Student: The target is a bacterial DUF1828 domain-containing protein: MTMTMTAIEQDFYKKTAAQVRLSADGLERFRVFTPFLFDDGDHLAIVLKKEGSRWVFSDEAHTYMHLAYDIDEKDLRSGTRKKIIDNTLSTFHLEDRDGELLLGVSDDRYGDALDSFIQALLKIYYDVTYLSQQRV

The starting antibody Fv, numbered sequentially along each chain, is: VH: EVKLLESGGGLVQPGGSQKLSCAASGFELDEYWMSWVRQAPGKGLEWIGEIRSSSGKTNYTPSLKDKFIISRDNAKNTLYLQMSKVRSEDTALYYCARAEGASLSYWGQGTTLTVSS VL: DIVMTQAAFSNPVTLGTSASISCRSSKSISKSYGSNFFYWYLQKPGQSPQLLIYQRSNRASGVPDRFSSSGSGTDFTLRISRVEAEDVGVYYCAQLHRGLYTFGGGTKLEIK

Folding the sequences together gives this model.
């Protein structure tokens, strides 16, 4: 392994892994901070909380809240936007609980679940907003 | 522990300007959406506007848009509400609040602005 | 603009009985979307507001299970079973719709 490769790897670890952190936000509840953003520059809202005996990631309906600034609720629940959302929920195994998006953690695989959850939220947000931008 | 402390109220003359502050502790101000809410004497709550977390974009009740400016200083962990051309109807208790999603979960004690009659 | 309508006073209640507080929105709040953007707040005498119910029916941390919220469309109800003296205050409903947060006028709960 060359000296250049070692320096590159060190910067990757410093710049990527250190950006994910938890902050306690009540009993059995953590705010999850990641480097990922909506297109307005605002961070994804992610919570890790306990439901019964298992941990779940939740956006606490924040993704729909962001979409709803420019998109009527009826348009999020019908047509092409609904199809995009439904396909993403199915692909990543998310639950839509009245607008709250959730993903349960299996087998203590918190990192894998977080990664899937982030991908799903980003895909929903950007694919749905892309349709709105095309109309402008 | 999350704490919010508003200040900068007091007596002001009609037509003047005023800047209210909200000092935050126990969290980083630029990681949460923040709102200003006011309550005129004997009246209900009125949402003034919000500032987003990392982006710092603001949004206001449309009828109040030209009167108020929300800003912050992340180095001081302090939120601001600038108001201009104050009138007697701006007499109120002014709260800052931290949002969790769209919930206003943490509120300060408020600071009272009184516009002389 | 959305208007959230509440009666200024509830019927006075006897301690230990149930109370209901109503809220009507001028804009229908759909089940999928609006249920995540409807809230109840309590302001006790001399205190700042506190969150009671978020996303239509979820109790905030530390809120007793004798508080519940129901409703759909334009009509919502906060129900308080076994009212206690500490429940005295003004109850506000609120809605977030397309970036605008709107409070109701507030309903004062009084003990007989």
């Amino acid at each position: 392994m060359t000296m250049t490769m070692t320096a590159i790897e060190q910067d990757f670890y410093k710049k990527t892994a250190a950006q994910v952190r938890l902050s306690a936000d009540g009993l059995e509840r953590f705010r999850v901070f990641t480097p990922f953003l909506f297109d307005d520059g605002d961070h994804l809202a992610i919570v890790l909380k306990k439901e019964g005996s298992r941990w779940v990631f939740s956006d606490e309906a924040h993704t729909y809240m962001h979409l709803a600034y420019d998109i009527d609720e009826k348009d999020l629940r019908s047509g092409t936007r609904k199809k995009i959302i439904d396909n993403t929920l199915s692909t990543f195994h998310l639950e839509d609980r009245d607008g709250e998006l959730l993903l349960g953690v299996s087998d203590d695989r918190y990192g894998d679940a977080l990664d899937s959850f982030i991908q799903a939220l980003l895909k929903i947000y950007y694919d749905v907003t892309y349709l709105s931008q095309q109309r402008v | 522990e999350v704490k919010l402390l508003e200040s900068g109220g007091g007596l002001v003359q009609p037509g003047g300007s005023q800047k209210l502050s909200c000092a935050a502790s126990g969290f980083e101000l630029d990681e949460y959406w923040m709102s200003w809410v006011r309550q005129a004497p004997g009246k209900g709550l009125e949402w003034i506007g919000e500032i987003r977390s990392s982006s710092g974009k603001t949004n206001y009740t449309p009828s109040l848009k030209d009167k108020f400016i929300i800003s912050r200083d992340n180095a001081k962990n302090t939120l601001y509400l600038q108001m201009s051309k104050v009138r007697s109807e701006d007499t109120a208790l002014y709260y800052c609040a931290r949002a969790e999603g769209a919930s206003l979960s943490y509120w300060g004690q408020g600071t009272t602005l009184t516009v002389s009659s | 603009d959305i208007v959230m309508t509440q009666a200024a006073f509830s019927n006075p209640v006897t301690l230990g009985t149930s109370a209901s507080i109503s809220c009507r929105s001028s804009k229908s709040i759909s089940k999928s979307y609006g249920s995540n953007f409807f809230y109840w707040y309590l302001q006790k005498p001399g205190q700042s507001p506190q969150l009671l119910i978020y996303q239509r029916s979820n109790r905030a941390s530390g809120v007793p299970d004798r508080f519940s919220s129901s409703g759909s469309g334009t009509d919502f109800t906060l129900r308080i079973s076994r009212v206690e003296a500490e429940d005295v205050g003004v109850y506000y409903c609120a809605q977030l719709h397309r970036g605008l947060y709107t409070f109701g006028g507030g309903t004062k709960l009084e003990i007989k």

All structures and binding effects here are predictions rather than measurements, and may be mistaken.

What does light-chain G34L+F37L do?

Tutor: It is predicted to be neutral. Light-chain Gly34 only grazes target Glu73, and leucine there finds no lasting partner. At position 37, leucine rests against target Met65 as phenylalanine does, so a smaller hydrophobic group seems adequate in this setting. The starting design remains the running best.

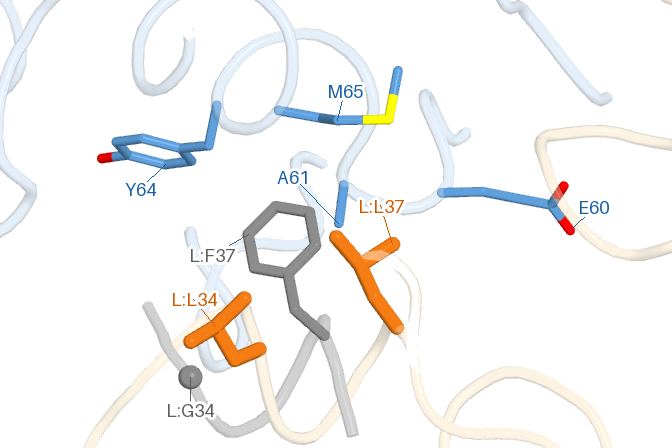
Light-chain G34L+F37L with target Glu60, Ala61, Tyr64 and Met65, showing old side chains in gray, new ones in orange and target residues in blue. Throughout, dashed lines are the polar contacts of just the one model drawn; only those that persist from model to model count as bonds in the text.

Student: What about heavy-chain R52T+E100D?

Tutor: This variant is predicted to be very harmful and is dropped. It yields no reliable model of the complex, so its contacts are unknown. Threonine cannot reproduce the salt bridge from heavy-chain Arg52 to target Asp40, while aspartate preserves the negative charge that heavy-chain Glu100 places near target Asp25 and Glu60. Losing the bridge is a plausible cause, though neither edit is isolated.

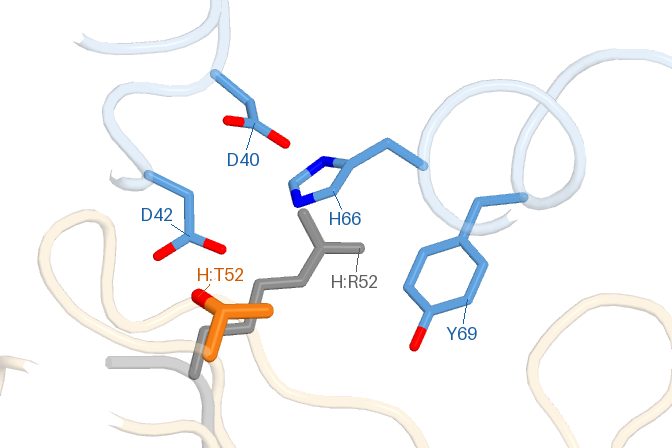
Heavy-chain R52T with target Asp40, Asp42, His66 and Tyr69.

Student: And heavy-chain A102S + light-chain F37Y?

Tutor: These are predicted to be harmless, but are not kept. Heavy-chain residue 102 barely reaches the target as either alanine or serine. Light-chain Tyr37 retains the packing against target Met65 and adds hydrogen bonds to the backbone of Ala61 and Met65. Such bonds may only repay the cost of displacing water.

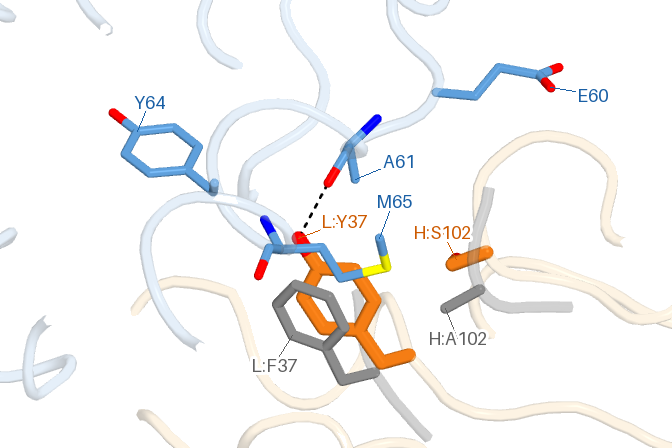
Heavy-chain A102S and light-chain F37Y with target Glu60, Ala61 and Met65.

Student: How does light-chain F37Y+G99S fare?

Tutor: The predicted effect is neutral, leaving the running best unchanged. The tyrosine makes the same backbone bonds, and light-chain Ser99 leans on target Tyr69, which glycine only skims. Meanwhile, heavy-chain Glu31 and Tyr32 lose contacts with target Arg31, perhaps offsetting the gains.

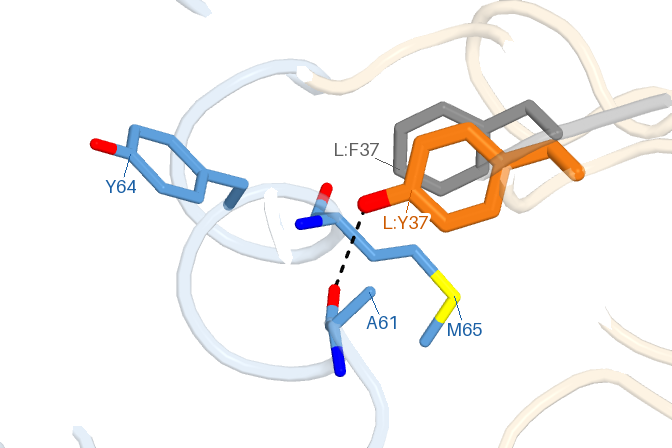
Light-chain F37Y with target Ala61, Tyr64 and Met65.

Student: What happens with heavy-chain A102V?

Tutor: It is predicted to be harmless. Valine reaches target Met65 more fully than alanine, but heavy-chain Ser53 loses its backbone hydrogen bond to target Asp42. The extra bulk appears to fit without any net advantage, so alanine stays.

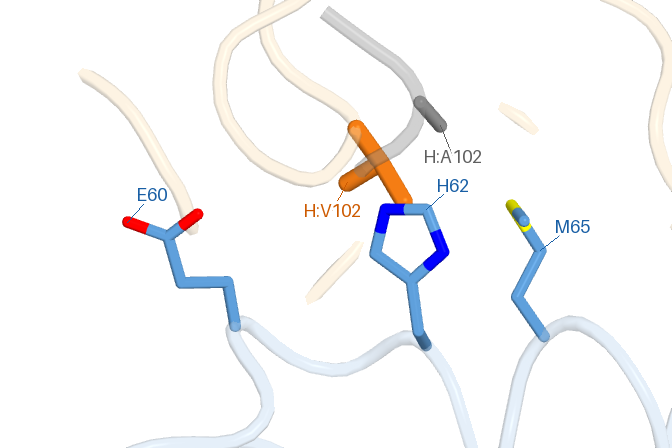
Heavy-chain A102V with target Glu60, His62 and Met65.

Student: What of heavy-chain G101N + light-chain S35N?

Tutor: This pair is predicted to be neutral and is left behind. Heavy-chain Gly101 brushes target His62 and Met65, whereas asparagine settles against target Glu60. Light-chain residue 35 goes from a faint touch on target Asp98 to no stable contact. Neither edit removes a substantial interaction, which may explain the tolerance.

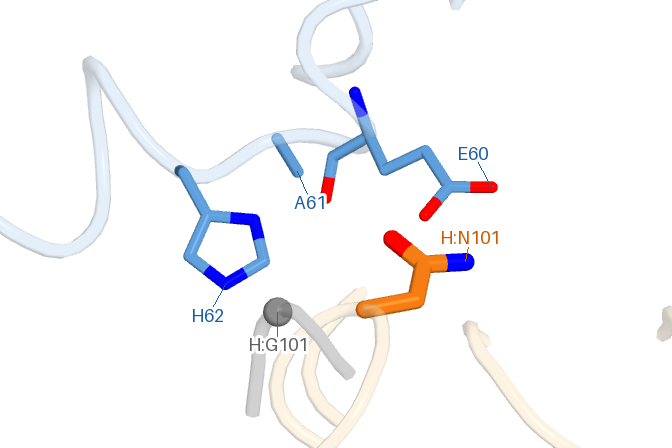
Heavy-chain G101N with target Glu60, Ala61 and His62.

Student: And heavy-chain R52N+G101D?

Tutor: That variant is predicted to be strongly deleterious and is discarded. With no trustworthy bound structure, the reasons are inferences. Asparagine lacks the charge that pairs heavy-chain Arg52 with target Asp40. Aspartate at 101 could also be repelled by target Glu60, beside which the similarly sized but uncharged asparagine is tolerated.

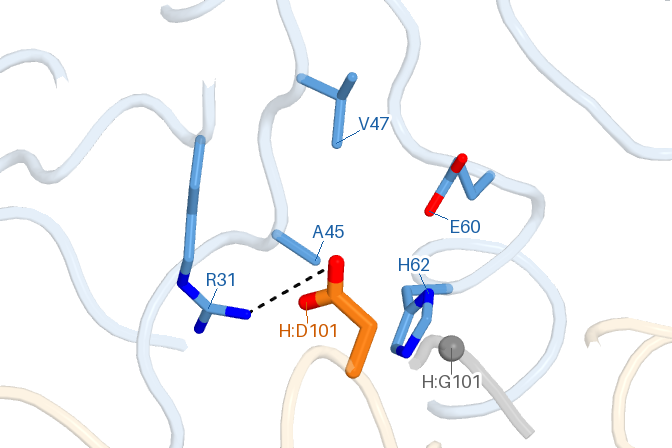
Heavy-chain G101D with target Arg31, Glu60 and His62.

Student: What does heavy-chain E100Q + light-chain S35G do?

Tutor: It is predicted to be beneficial and becomes the running best. Heavy-chain Glu100 sits near the like charges of target Asp25 and Glu60. Glutamine keeps roughly the same shape without the charge, and lies against target Arg29. Light-chain Gly35 trades serine's marginal contact with target Asp98 for a backbone hydrogen bond to target Glu73. The backbones of heavy-chain Ala102 and target Glu60 also bond. Less repulsion and a more flexible light-chain loop could both contribute.

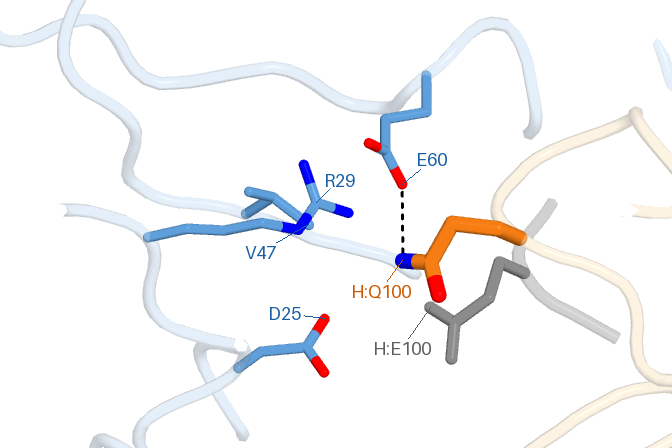
Heavy-chain E100Q with target Asp25, Arg29 and Glu60.

Student: On that background, what about light-chain F37L+Y54G?

Tutor: The combination is predicted to be harmful, so it is not adopted. Light-chain Phe37 now nestles against target Ala61, Tyr64 and Met65, and leucine holds none of these contacts. Light-chain Tyr54, a framework residue, only skirts target Lys49 and Glu100, and glycine loses even that. Since an earlier variant tolerates Leu37, the cause may be the changed background or the loss of loop support from Tyr54.

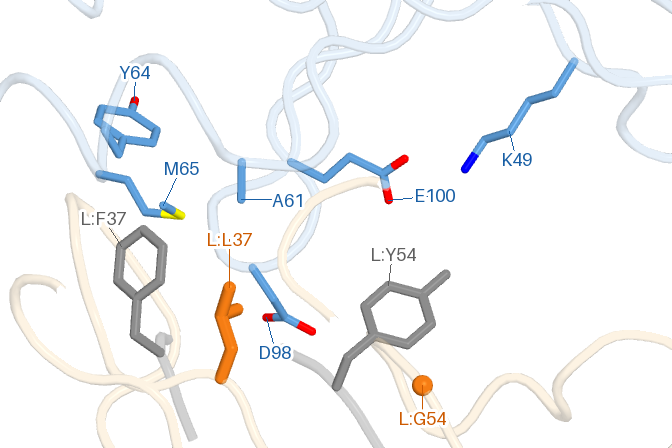
Light-chain F37L+Y54G with target Lys49, Ala61, Tyr64, Met65 and Glu100.

Student: How about light-chain R98K?

Tutor: Lysine is predicted to be deleterious, and arginine stays. Both form a salt bridge with target Asp72, so that contact does not explain the difference. Elsewhere, hydrogen bonds from heavy-chain Glu31 to target Arg31 and from heavy-chain Ser54 to the target His43 backbone disappear, suggesting a shift in the overall fit.

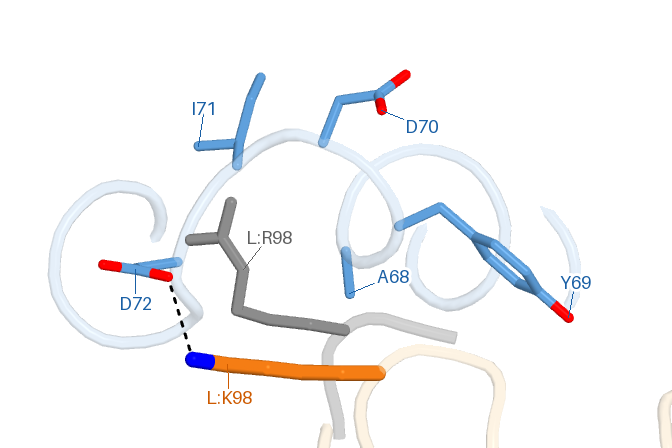
Light-chain R98K with target Tyr69, Asp70 and Asp72.

Student: What comes of heavy-chain W33Y?

Tutor: This edit is predicted to be helpful and joins the running best. Like tryptophan, tyrosine hydrogen-bonds to target Asp42 and lies against His62 and Met65. It also turns simple packing on target His66 into a hydrogen bond. A smaller ring whose hydroxyl can both donate and accept probably suits this partly polar site, even though some contacts elsewhere lapse.

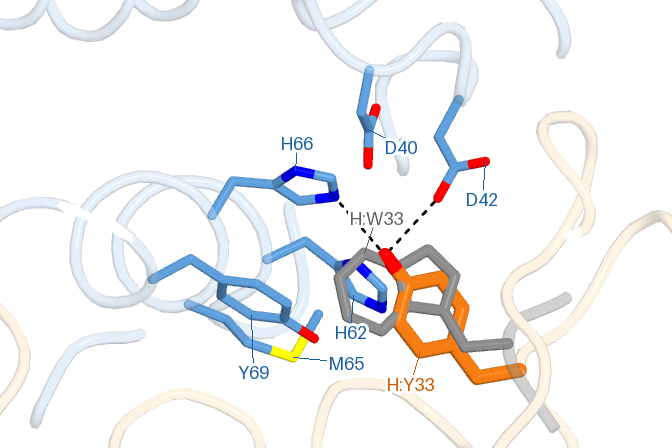
Heavy-chain W33Y with target Asp42, His62, Met65 and His66.

Student: And heavy-chain S54F + light-chain F37I?

Tutor: Together they are predicted to be harmful, and neither is retained. Heavy-chain Ser54 hydrogen-bonds with target Asp42 and His43, whereas phenylalanine merely rests on His43. Light-chain Ile37 keeps contact with target Ala61 but loses Tyr64 and Met65. The bond from heavy-chain Tyr33 to target His66 also goes. Either the lost polar network or the reduced packing could be responsible.

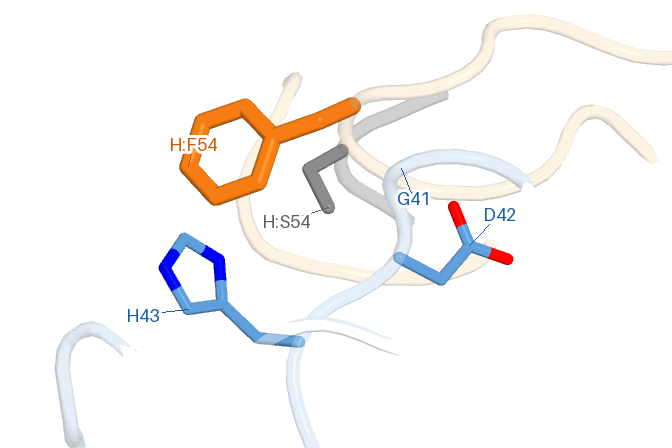
Heavy-chain S54F with target Gly41, Asp42 and His43.

Student: What is the effect of light-chain S30R+Y33W?

Tutor: It is predicted to be severely deleterious, so the running best stands. Light-chain Ser30 touches target Glu73 and Arg77, while arginine forms a salt bridge with Glu73 and leaves Arg77. Light-chain Tyr33 lies among target Tyr64, Leu76, Arg77, Lys82 and Ile85 and hydrogen-bonds to Asp86. Tryptophan instead meets target Ala68, Glu73 and Leu76. Heavy-chain contacts with target His62 and Asp42 are lost too, so the added bulk may push the antibody out of position.

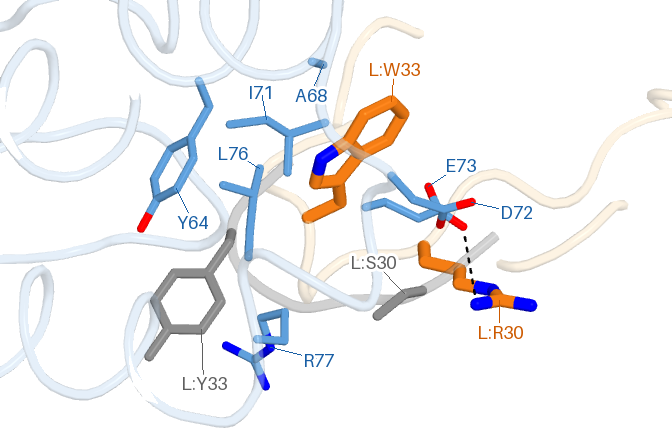
Light-chain S30R+Y33W with target Tyr64, Ala68, Glu73, Leu76 and Arg77.

Student: What about light-chain Y33G+L96R?

Tutor: This variant is predicted to be beneficial, and both edits are carried forward. Light-chain Gly33 gives up the tyrosine's broad contacts and scarcely reaches target Arg77, so those contacts appear dispensable here. Light-chain Arg96 lies against target Met65 as leucine does, and adds a hydrogen bond to target Tyr69. Its long chain and polar tip may suit that spot, or glycine may let its loop settle. The two effects cannot be separated.

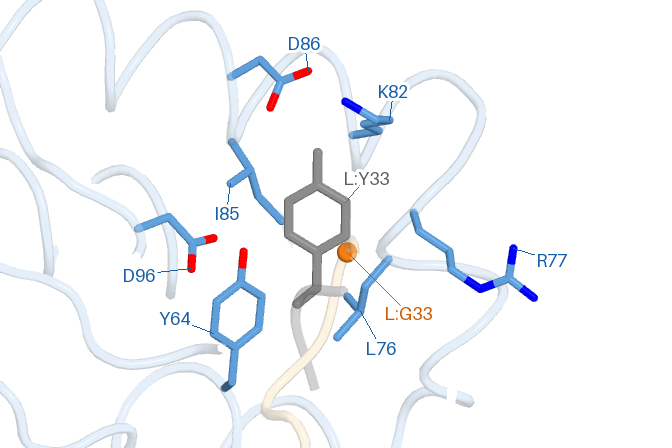
Light-chain Y33G with target Tyr64, Leu76, Arg77, Lys82, Ile85 and Asp86.

Student: Which design is best overall?

Tutor: The one combining heavy-chain W33Y+E100Q with light-chain Y33G+S35G+L96R, a set predicted to be highly beneficial relative to the start: VH: EVKLLESGGGLVQPGGSQKLSCAASGFELDEYYMSWVRQAPGKGLEWIGEIRSSSGKTNYTPSLKDKFIISRDNAKNTLYLQMSKVRSEDTALYYCARAQGASLSYWGQGTTLTVSS VL: DIVMTQAAFSNPVTLGTSASISCRSSKSISKSGGGNFFYWYLQKPGQSPQLLIYQRSNRASGVPDRFSSSGSGTDFTLRISRVEAEDVGVYYCAQRHRGLYTFGGGTKLEIK

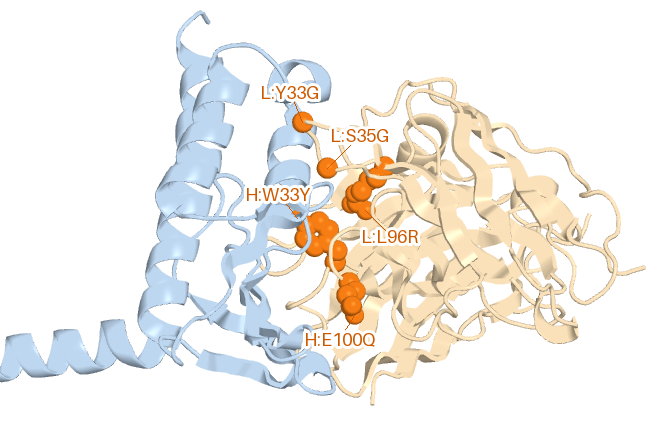
The whole final complex, with the target in pale blue, the binder in pale orange and side chains that differ from the start as orange spheres.

Student: So what does this target want from a binder?

Tutor: The predictions favor polar partners for the target's loop from Asp40 to His43: positive heavy-chain Arg52 against Asp40, and small hydrogen-bonding serines at heavy-chain 53 to 55. Tyrosine at heavy-chain 33, linking target Asp42 and His66, is the only gain traced to a single edit. Salt bridges from heavy-chain Glu31 and Arg98 to target Arg21 and Asp25, respectively, appear in both the starting and final models.

Around target Met65 and Tyr69, the predictions favor an aromatic ring at light-chain 37 and arginine at light-chain 96, accompanied by glycines at light-chain 33 and 35. They also prefer arginine to lysine at light-chain 98, and uncharged residues at heavy-chain 100 and 101, near target Glu60.

Judging from paired edits, the things to avoid are acids at those two heavy-chain positions, loss of heavy-chain Arg52, and added bulk at heavy-chain 54 or light-chain 30 and 33.